The target is Spo0F, or stage 0 sporulation protein F, a response regulator from Bacillota that passes a phosphoryl group along the relay that starts spore formation.

Target sequence: MSEKVLIVDDQFGIRVLLKEVFEKDGYETYDASNGKLALELIEEKQPDLILLDMKIPGMDGLEILREIRNRDLNVNVIMMTAYGELEMINEAKKLGAIAHFAKPFDIDEVRRKIRTFFDS

The starting design is a helical minibinder of 83 residues: PTRALRRAILDVKKIKQLWRFLVRMAGNNYKEAKEAMLKIYRILLKALNIYKGDKQASKFLKKEIEKFLKDAAKVLKKVKAAN

Backbone model:
């Protein structure tokens, strides 16, 4: 059984950092720099979990999450935020996001939460 | 500036020197450059945790982490293009 994670963030450094971490933990990991590529990878690879940055130029994280739901793509989403964005976090929760992380994220905290998700 | 902020500034200076050294040692090896980025990121997170009780130092370190991630992205793109 393959545990698949998709990372959606416009920052190359974040994508490389997280991909390196998750691959070392044994996850099949994909990354996307924008919403269009993210939606394509969701349909093609059917990841179990998506880490979705809130602030993405063009189609931002909430817009991407809305499109995921509008297309009835049944995936679990964890949001990544720059700081406590209560209104945006609440909107993401309404759209079915299961959790969120603040940046700069603690690598070991992210690893533990991802592991807990897959083990539940 | 607080004493914690002054210490954090000195620590970041040393961490940047280590980053430059690791990038030089990696050369055109993309795998080694990625490992260097991960190592430095972990060191910066450790520094943030050490100074978490001081708002000035914490704010400085969070900004330095963001700057580092942007610089690391540039370095990694150059190393990848060289291969």
């Amino acid at each position: 059984m393959s545990e698949k994670v998709l990372i959606v963030d416009d920052q190359f450094g974040i994508r490389v950092l997280l991909k390196e971490v998750f691959e070392k933990d044994g996850y099949e990991t994909y990354d996307a720099s924008n919403g269009k590529l993210a939606l394509e990878l969701i349909e093609e690879k059917q990841p179990d979990l998506i880490l979705l940055d809130m602030k993405i130029p063009g189609m931002d994280g909430l817009e991407i999450l809305r499109e995921i739901r509008n297309r009835d793509l049944n995936v679990n989403v964890i949001m990544m935020t720059a700081y406590g964005e209560l209104e945006m976090i609440n909107e993401a929760k309404k759209l079915g996001a299961i959790a969120h992380f603040a940046k700069p994220f603690d690598i070991d905290e992210v690893r533990r939460k991802i592991r807990t998700f897959f083990d539940s | 500036p607080t004493r914690a902020l002054r210490r954090a500034i000195l620590d970041v200076k040393k961490i940047k020197q280590l980053w430059r050294f690791l990038v030089r040692m990696a050369g055109n090896n993309y795998k080694e450059a990625k490992e260097a980025m991960l190592k430095i990121y972990r060191i910066l997170l450790k520094a943030l945790n050490i100074y978490k009780g001081d708002k000035q130092a914490s704010k400085f370190l969070k900004k330095e982490i963001e700057k580092f991630l942007k610089d690391a992205a540039k370095v990694l793109k150059k190393v990848k293009a060289a291969n």

The site on the target combines a helix bearing F12, V16 and L17 with a loop bearing P104 and F105, followed closely by I107. Charged target residues, including E20, K24, D108 and R111, border this hydrophobic surface, and the binder faces it with its second and third helices. Nothing here is measured in a lab: all structures and outcomes are computed predictions. Each round mutates the parent sequence, meaning the best design so far, and mutations always refer to the binder.

Problem 1. Binder L38, on helix 2, rests against target L17. True or false: L38W weakens predicted binding.

Solution. True, and by a wide margin. The variant has no reliable placement on the target, so its contacts cannot be read. The bulky indole ring probably does not fit where the leucine sits.

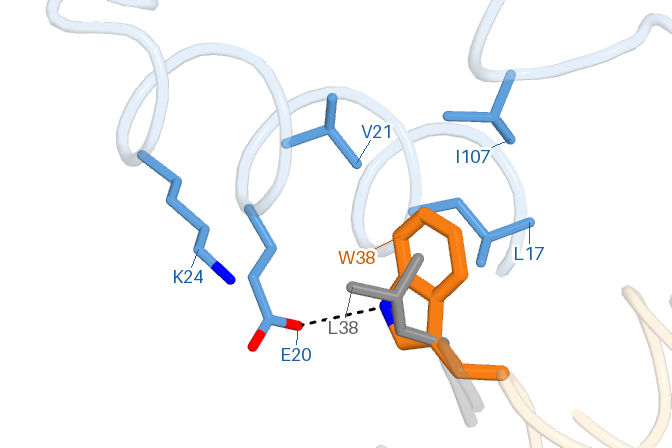
L38W beside target L17, E20, V21, K24 and I107, with the old side chain in gray, the new one in orange and target residues in blue. Dashes in these pictures mark polar contacts in a single prediction; the text counts only contacts that most of the models share.

Problem 2. This round combines Y41M, L69V, A73Q and K77F. Binder Y41 lies against target L17, F105 and I107 and hydrogen-bonds to the F105 backbone. Binder L69 grazes target G13, I14 and L17, while A73 and K77 meet target F12. Is the variant predicted to bind more strongly or more weakly than the parent sequence?

Solution. Far more weakly, with no dependable binding pose. Methionine has neither the ring nor the hydroxyl of tyrosine, which is a plausible cause, but any of the mutations could contribute.

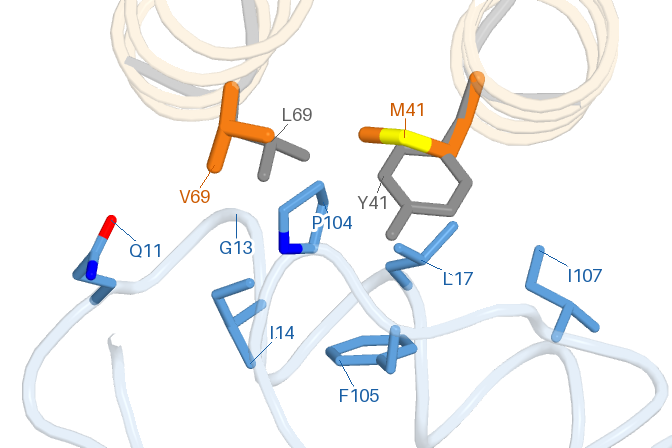
Y41M and L69V, laid onto the earlier design's pose, near target I14, L17, F105 and I107.

Problem 3. Binder Y30 brushes target F12 and V16, M37 contacts target V16 and L17, and K62 meets target P104. Binder R42 touches target I107 and forms a salt bridge with target D108. What is the likely effect of Y30F, M37A, R42M and K62Q together?

Solution. A large loss in predicted binding, and the binder's position becomes uncertain. Shrinking M37 may leave a hydrophobic gap, though its share of the loss is not isolated.

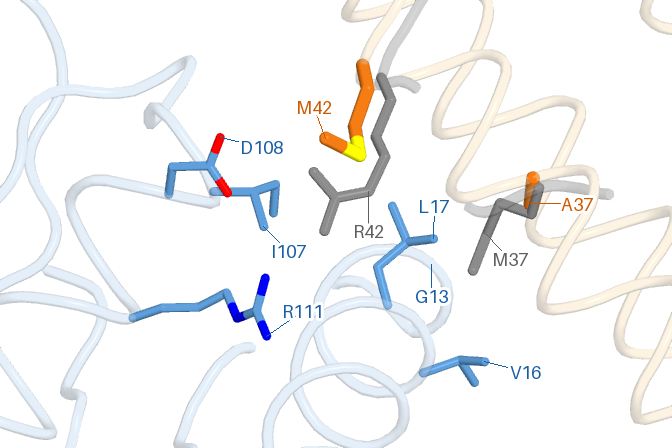
R42M and M37A with target V16, L17, I107, D108 and R111.

Problem 4. Besides contacting target I107 and D108, binder R42 sits near the positive charge of target R111. Sort R42L into one of three bins: stronger predicted binding, weaker, or no change.

Solution. No real change, so the parent sequence stays. Leucine keeps the contact with target I107 and gives up both the salt bridge and the nearby repulsion, which may roughly cancel.

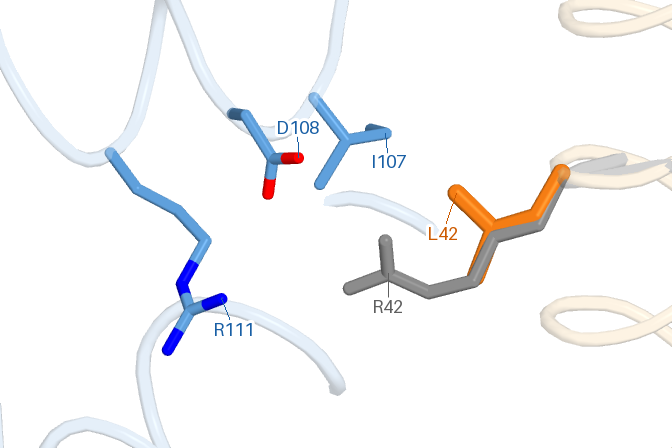
R42L with target I107, D108 and R111.

Problem 5. Binder M37 nestles against target V16 and L17. True or false: M37W makes a weaker binder in the prediction.

Solution. True, much weaker, and no trustworthy pose emerges. A flexible methionine can adapt to the face of the target helix, whereas a large, rigid tryptophan probably holds the proteins apart.

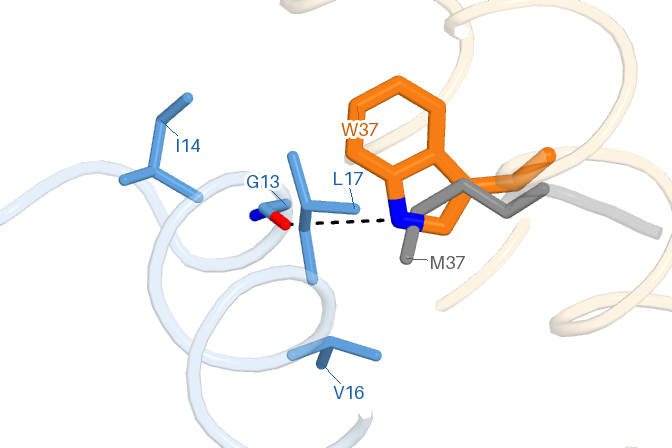
M37W with target G13, I14, V16 and L17.

Problem 6. Binder L69, on helix 3, only skims target G13, I14 and L17. Is L69A expected to bind more strongly or more weakly than the parent sequence?

Solution. Far more weakly, and the complex cannot be modelled with confidence. Such light contacts do not explain so large a loss. The leucine may fill space between the proteins or brace the binder's own helices.

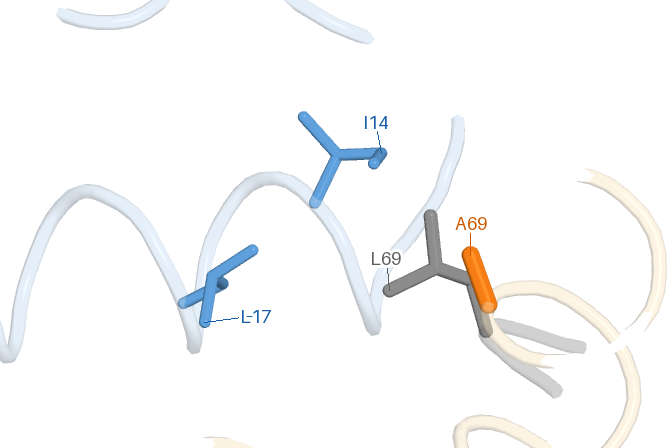
L69A with target I14 and L17.

Problem 7. Binder L45, on helix 2, leans on target I107. What is the likely effect of L45I?

Solution. A gain in predicted binding, and L45I joins the parent sequence. The isoleucine contacts target P104 and D106 instead, and binder L38 now reaches target V21. Branching closer to the backbone may suit the shape of the target loop and let the helix settle differently.

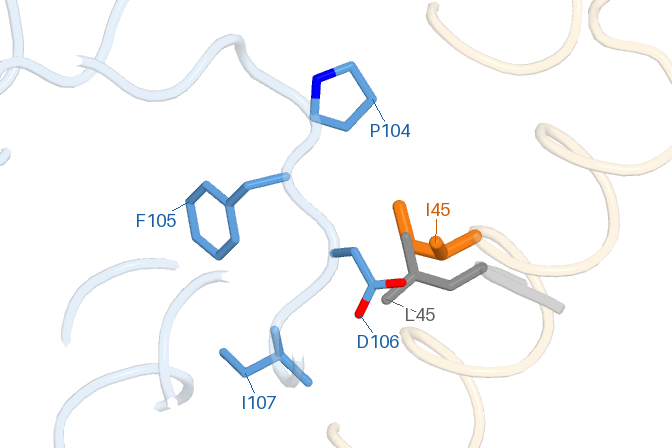
L45I with target P104, F105, D106 and I107.

Problem 8. Binder K77 lies against target F12. More faintly, binder Y30 touches target F12 and V16, L48 touches target P104, and E66 touches target Q11. Sort the combination of Y30R, L48I, E66W and K77H by predicted binding: stronger, weaker or unchanged.

Solution. Much weaker. Binder R30 and H77 hold no lasting contact, and I48 and W66 remain marginal, although L38 gains target I107. Uncovering target F12 may matter, but the mutations cannot be judged separately.

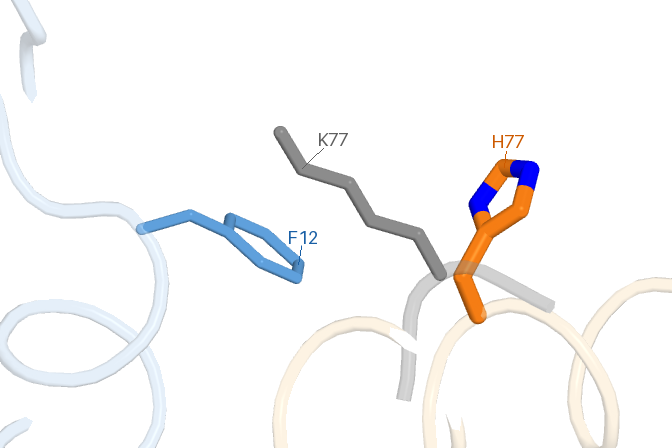
K77H with target F12.

Problem 9. Binder E35 grazes target K24, L38 contacts target L17 and V21, R42 pairs with target D108, and I65 rests on target P104. True or false: combining E35L, L38I, R42G and I65E weakens predicted binding.

Solution. True, severely. Binder L35 brushes target E20, I38 meets target L17 and E20, and G42 loses touch with the target. Binder E65 and L48 contact target P104, while Y41 loses its hydrogen bond to target F105. That lost bond, a helix loosened by glycine and a charge placed against proline are all possible causes.

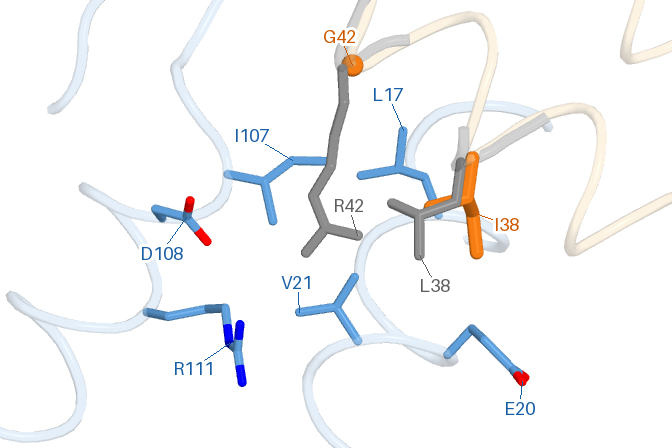
L38I and R42G with target L17, E20, V21, I107, D108 and R111.

Problem 10. Binder K77, late in helix 3, lies against the ring of target F12. Is K77L a stronger or weaker predicted binder than the parent sequence?

Solution. Neither: it is about on par and is not kept. Leucine still meets target F12, and binder Y41 gains packing against target F105. The hydrocarbon stem of lysine probably serves the ring about as well as leucine does.

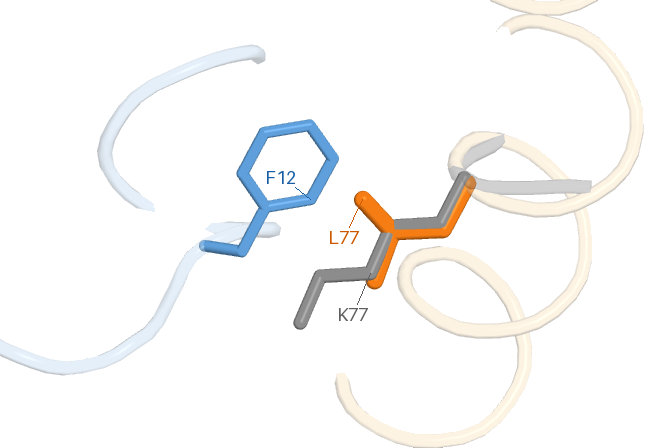
K77L with target F12.

Problem 11. Binder Y41 contacts target L17 and hydrogen-bonds to target F105. Binder L69 sits against target I14, and A73 and K77 against target F12. What is the likely effect of Y41F, L69V, A73S and K77F?

Solution. A large drop in predicted binding, despite plentiful contacts. Binder F41 meets target L17, F105 and I107, V69 keeps target I14, and S73 hydrogen-bonds to the backbone of target G13. Binder L76, F77 and K80 all touch target F12. The missing tyrosine hydroxyl or the smaller residue at 69 may outweigh these additions, though neither is tested alone here.

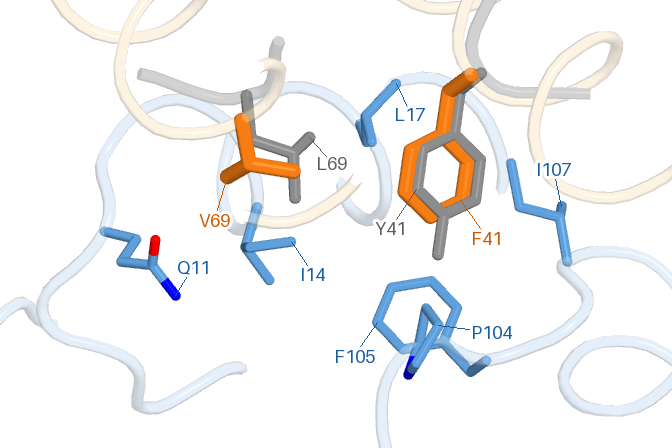
Y41F and L69V with target I14, L17, F105 and I107.

Problem 12. Binder N49, on helix 2, just reaches target D106. Which bin does N49K belong in: stronger predicted binding, weaker, or no change?

Solution. Stronger, so N49K is carried forward alongside L45I. The lysine lies against target D106 and forms salt bridges with it and with target E109. A longer, positive side chain appears to complement this acidic edge of the site.

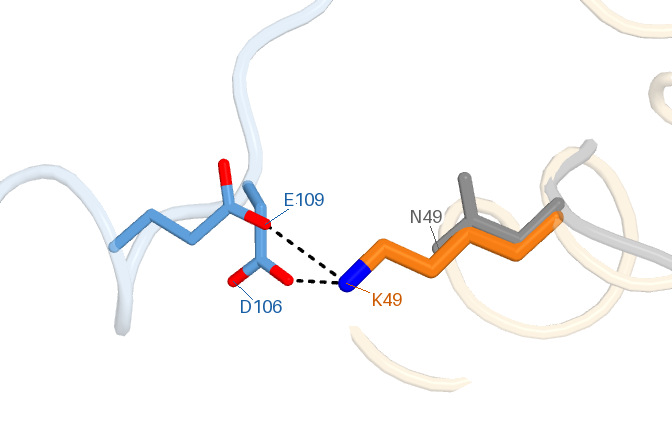
N49K with target D106 and E109.

Problem 13. Binder I9, on helix 1, has no consistent contact with the target. True or false: I9K weakens predicted binding.

Solution. False; it barely shifts, and the parent sequence is unchanged. The lysine also stays clear of the target, which probably explains the lack of effect.

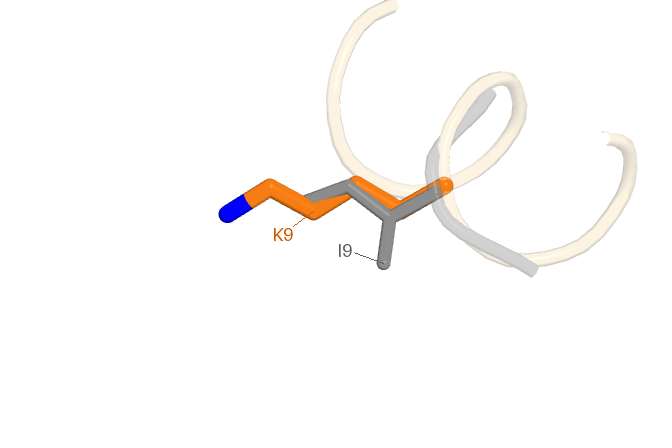
I9K, with no target residue near enough to be drawn.

Problem 14. This round makes P1M, M37L, L38V and A73G. Binder P1 has no regular target partner, M37 contacts target G13 and L17, L38 contacts target L17 and V21, and A73 meets target F12. Is the variant expected to bind more strongly or more weakly than the parent sequence?

Solution. More strongly, and all four mutations are kept. Binder L37 fits against target V16 and L17, and V38 against target L17, E20 and V21. Binder G73 only skims target F12 and G13, and M1 remains free. Elsewhere, binder Y41 gains target I107, while K49 loses its bridge to target E109. Compact side chains may let the helices sit closer, but no single mutation can take the credit.

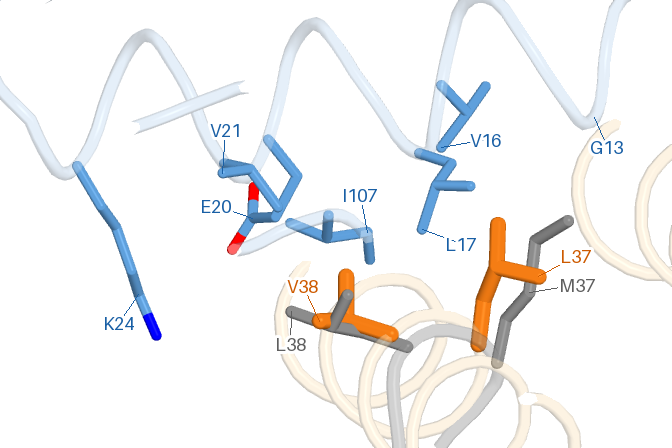
L38V and M37L with target V16, L17, E20 and V21.

Problem 15. Binder Y41 contacts target L17, F105 and I107 and retains its hydrogen bond. Binder R42 meets target I107 and D108, L48 brushes target P104, and L76 rests on target V16. What is the likely effect of Y41F, R42M, L48H and L76M?

Solution. A steep loss in predicted binding. Binder F41 keeps target L17 and F105 but cannot make the hydrogen bond. Binder M42 keeps target I107, H48 stays marginal, and M76 touches target F12 and V16. Binder V38 also loses target V21, and I45 loses target D106. Since removing the charge at 42 was tolerated earlier, the missing hydroxyl is again a suspect, though unproven.

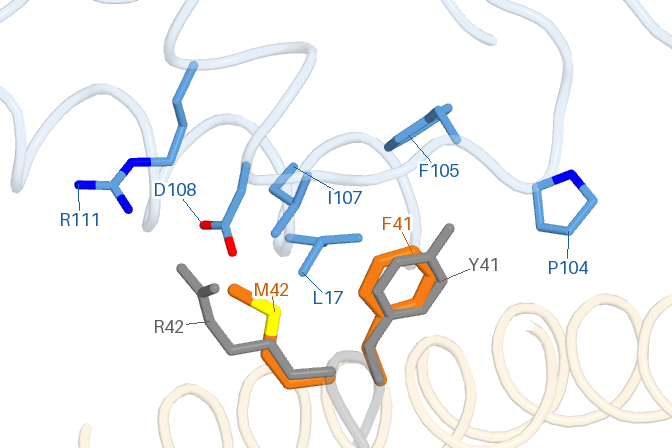
Y41F and R42M with target L17, F105, I107, D108 and R111.

Problem 16. Binder K34 touches target V16 and forms a salt bridge with target E20. Binder L37 contacts target V16 and L17, R42 meets target I107 and D108, and G73 grazes target F12 and G13. Sort the combination of K34E, L37A, R42K and G73A by predicted binding: stronger, weaker or unchanged.

Solution. Much weaker. Binder E34 still touches target V16 and E20 but now faces a like charge, and A37 scarcely reaches target L17. Binder K42 keeps the bridge to target D108 without the I107 contact, and A73 regains target F12. Repulsion at 34 and lost packing at 37 are the likeliest causes, although their effects are not separated.

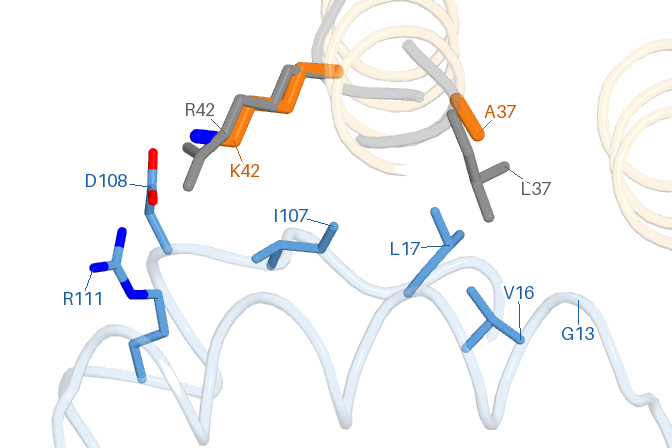
R42K and L37A with target V16, L17, I107, D108 and R111.

The best design overall comes from round 14. It carries P1M, M37L, L38V, L45I, N49K and A73G, has a confidently modelled interface, and is predicted to bind far better than the starting design.

Final sequence: MTRALRRAILDVKKIKQLWRFLVRMAGNNYKEAKEALVKIYRILIKALKIYKGDKQASKFLKKEIEKFLKDAGKVLKKVKAAN

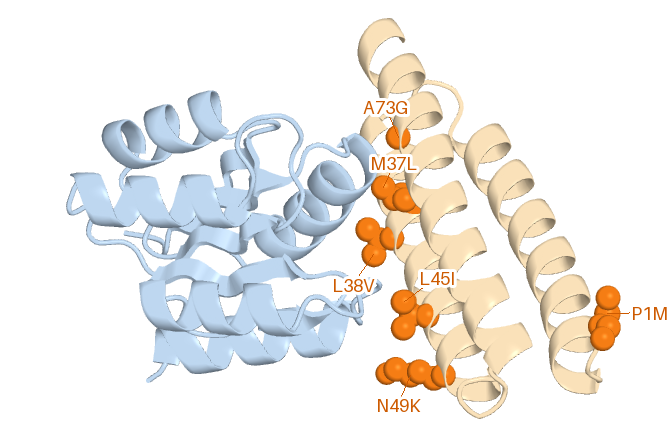
The whole final complex, with the target in pale blue, the binder in pale orange and the side chains that differ from the start as orange spheres.

The predictions favor a binder that covers target V16, L17 and V21 with moderately sized hydrophobic side chains, such as leucine at binder position 37 and valine at 38. At the target loop they favor isoleucine at 45, against target P104 and D106, and tyrosine at 41, whose hydroxyl can bond to the backbone of target F105. Every variant lacking that tyrosine fares badly, though each also carries other mutations. On helix 3, the best design keeps L69 against target I14, K62 and I65 against target P104, and L76 against target V16. Either lysine or leucine at 77 can cover target F12.

Around the rim, the predictions favor positive binder residues facing the target's acids: lysine at 49 for D106 and, less directly tested, lysine at 34 for E20. Binder position 42 accepts arginine or leucine. The clearest things to avoid are tryptophan at 37 or 38 and alanine at 69. On the weaker evidence of combined mutations, the predictions also disfavor alanine at 37, glycine at 42, valine at 69 and glutamate at 34 or 65.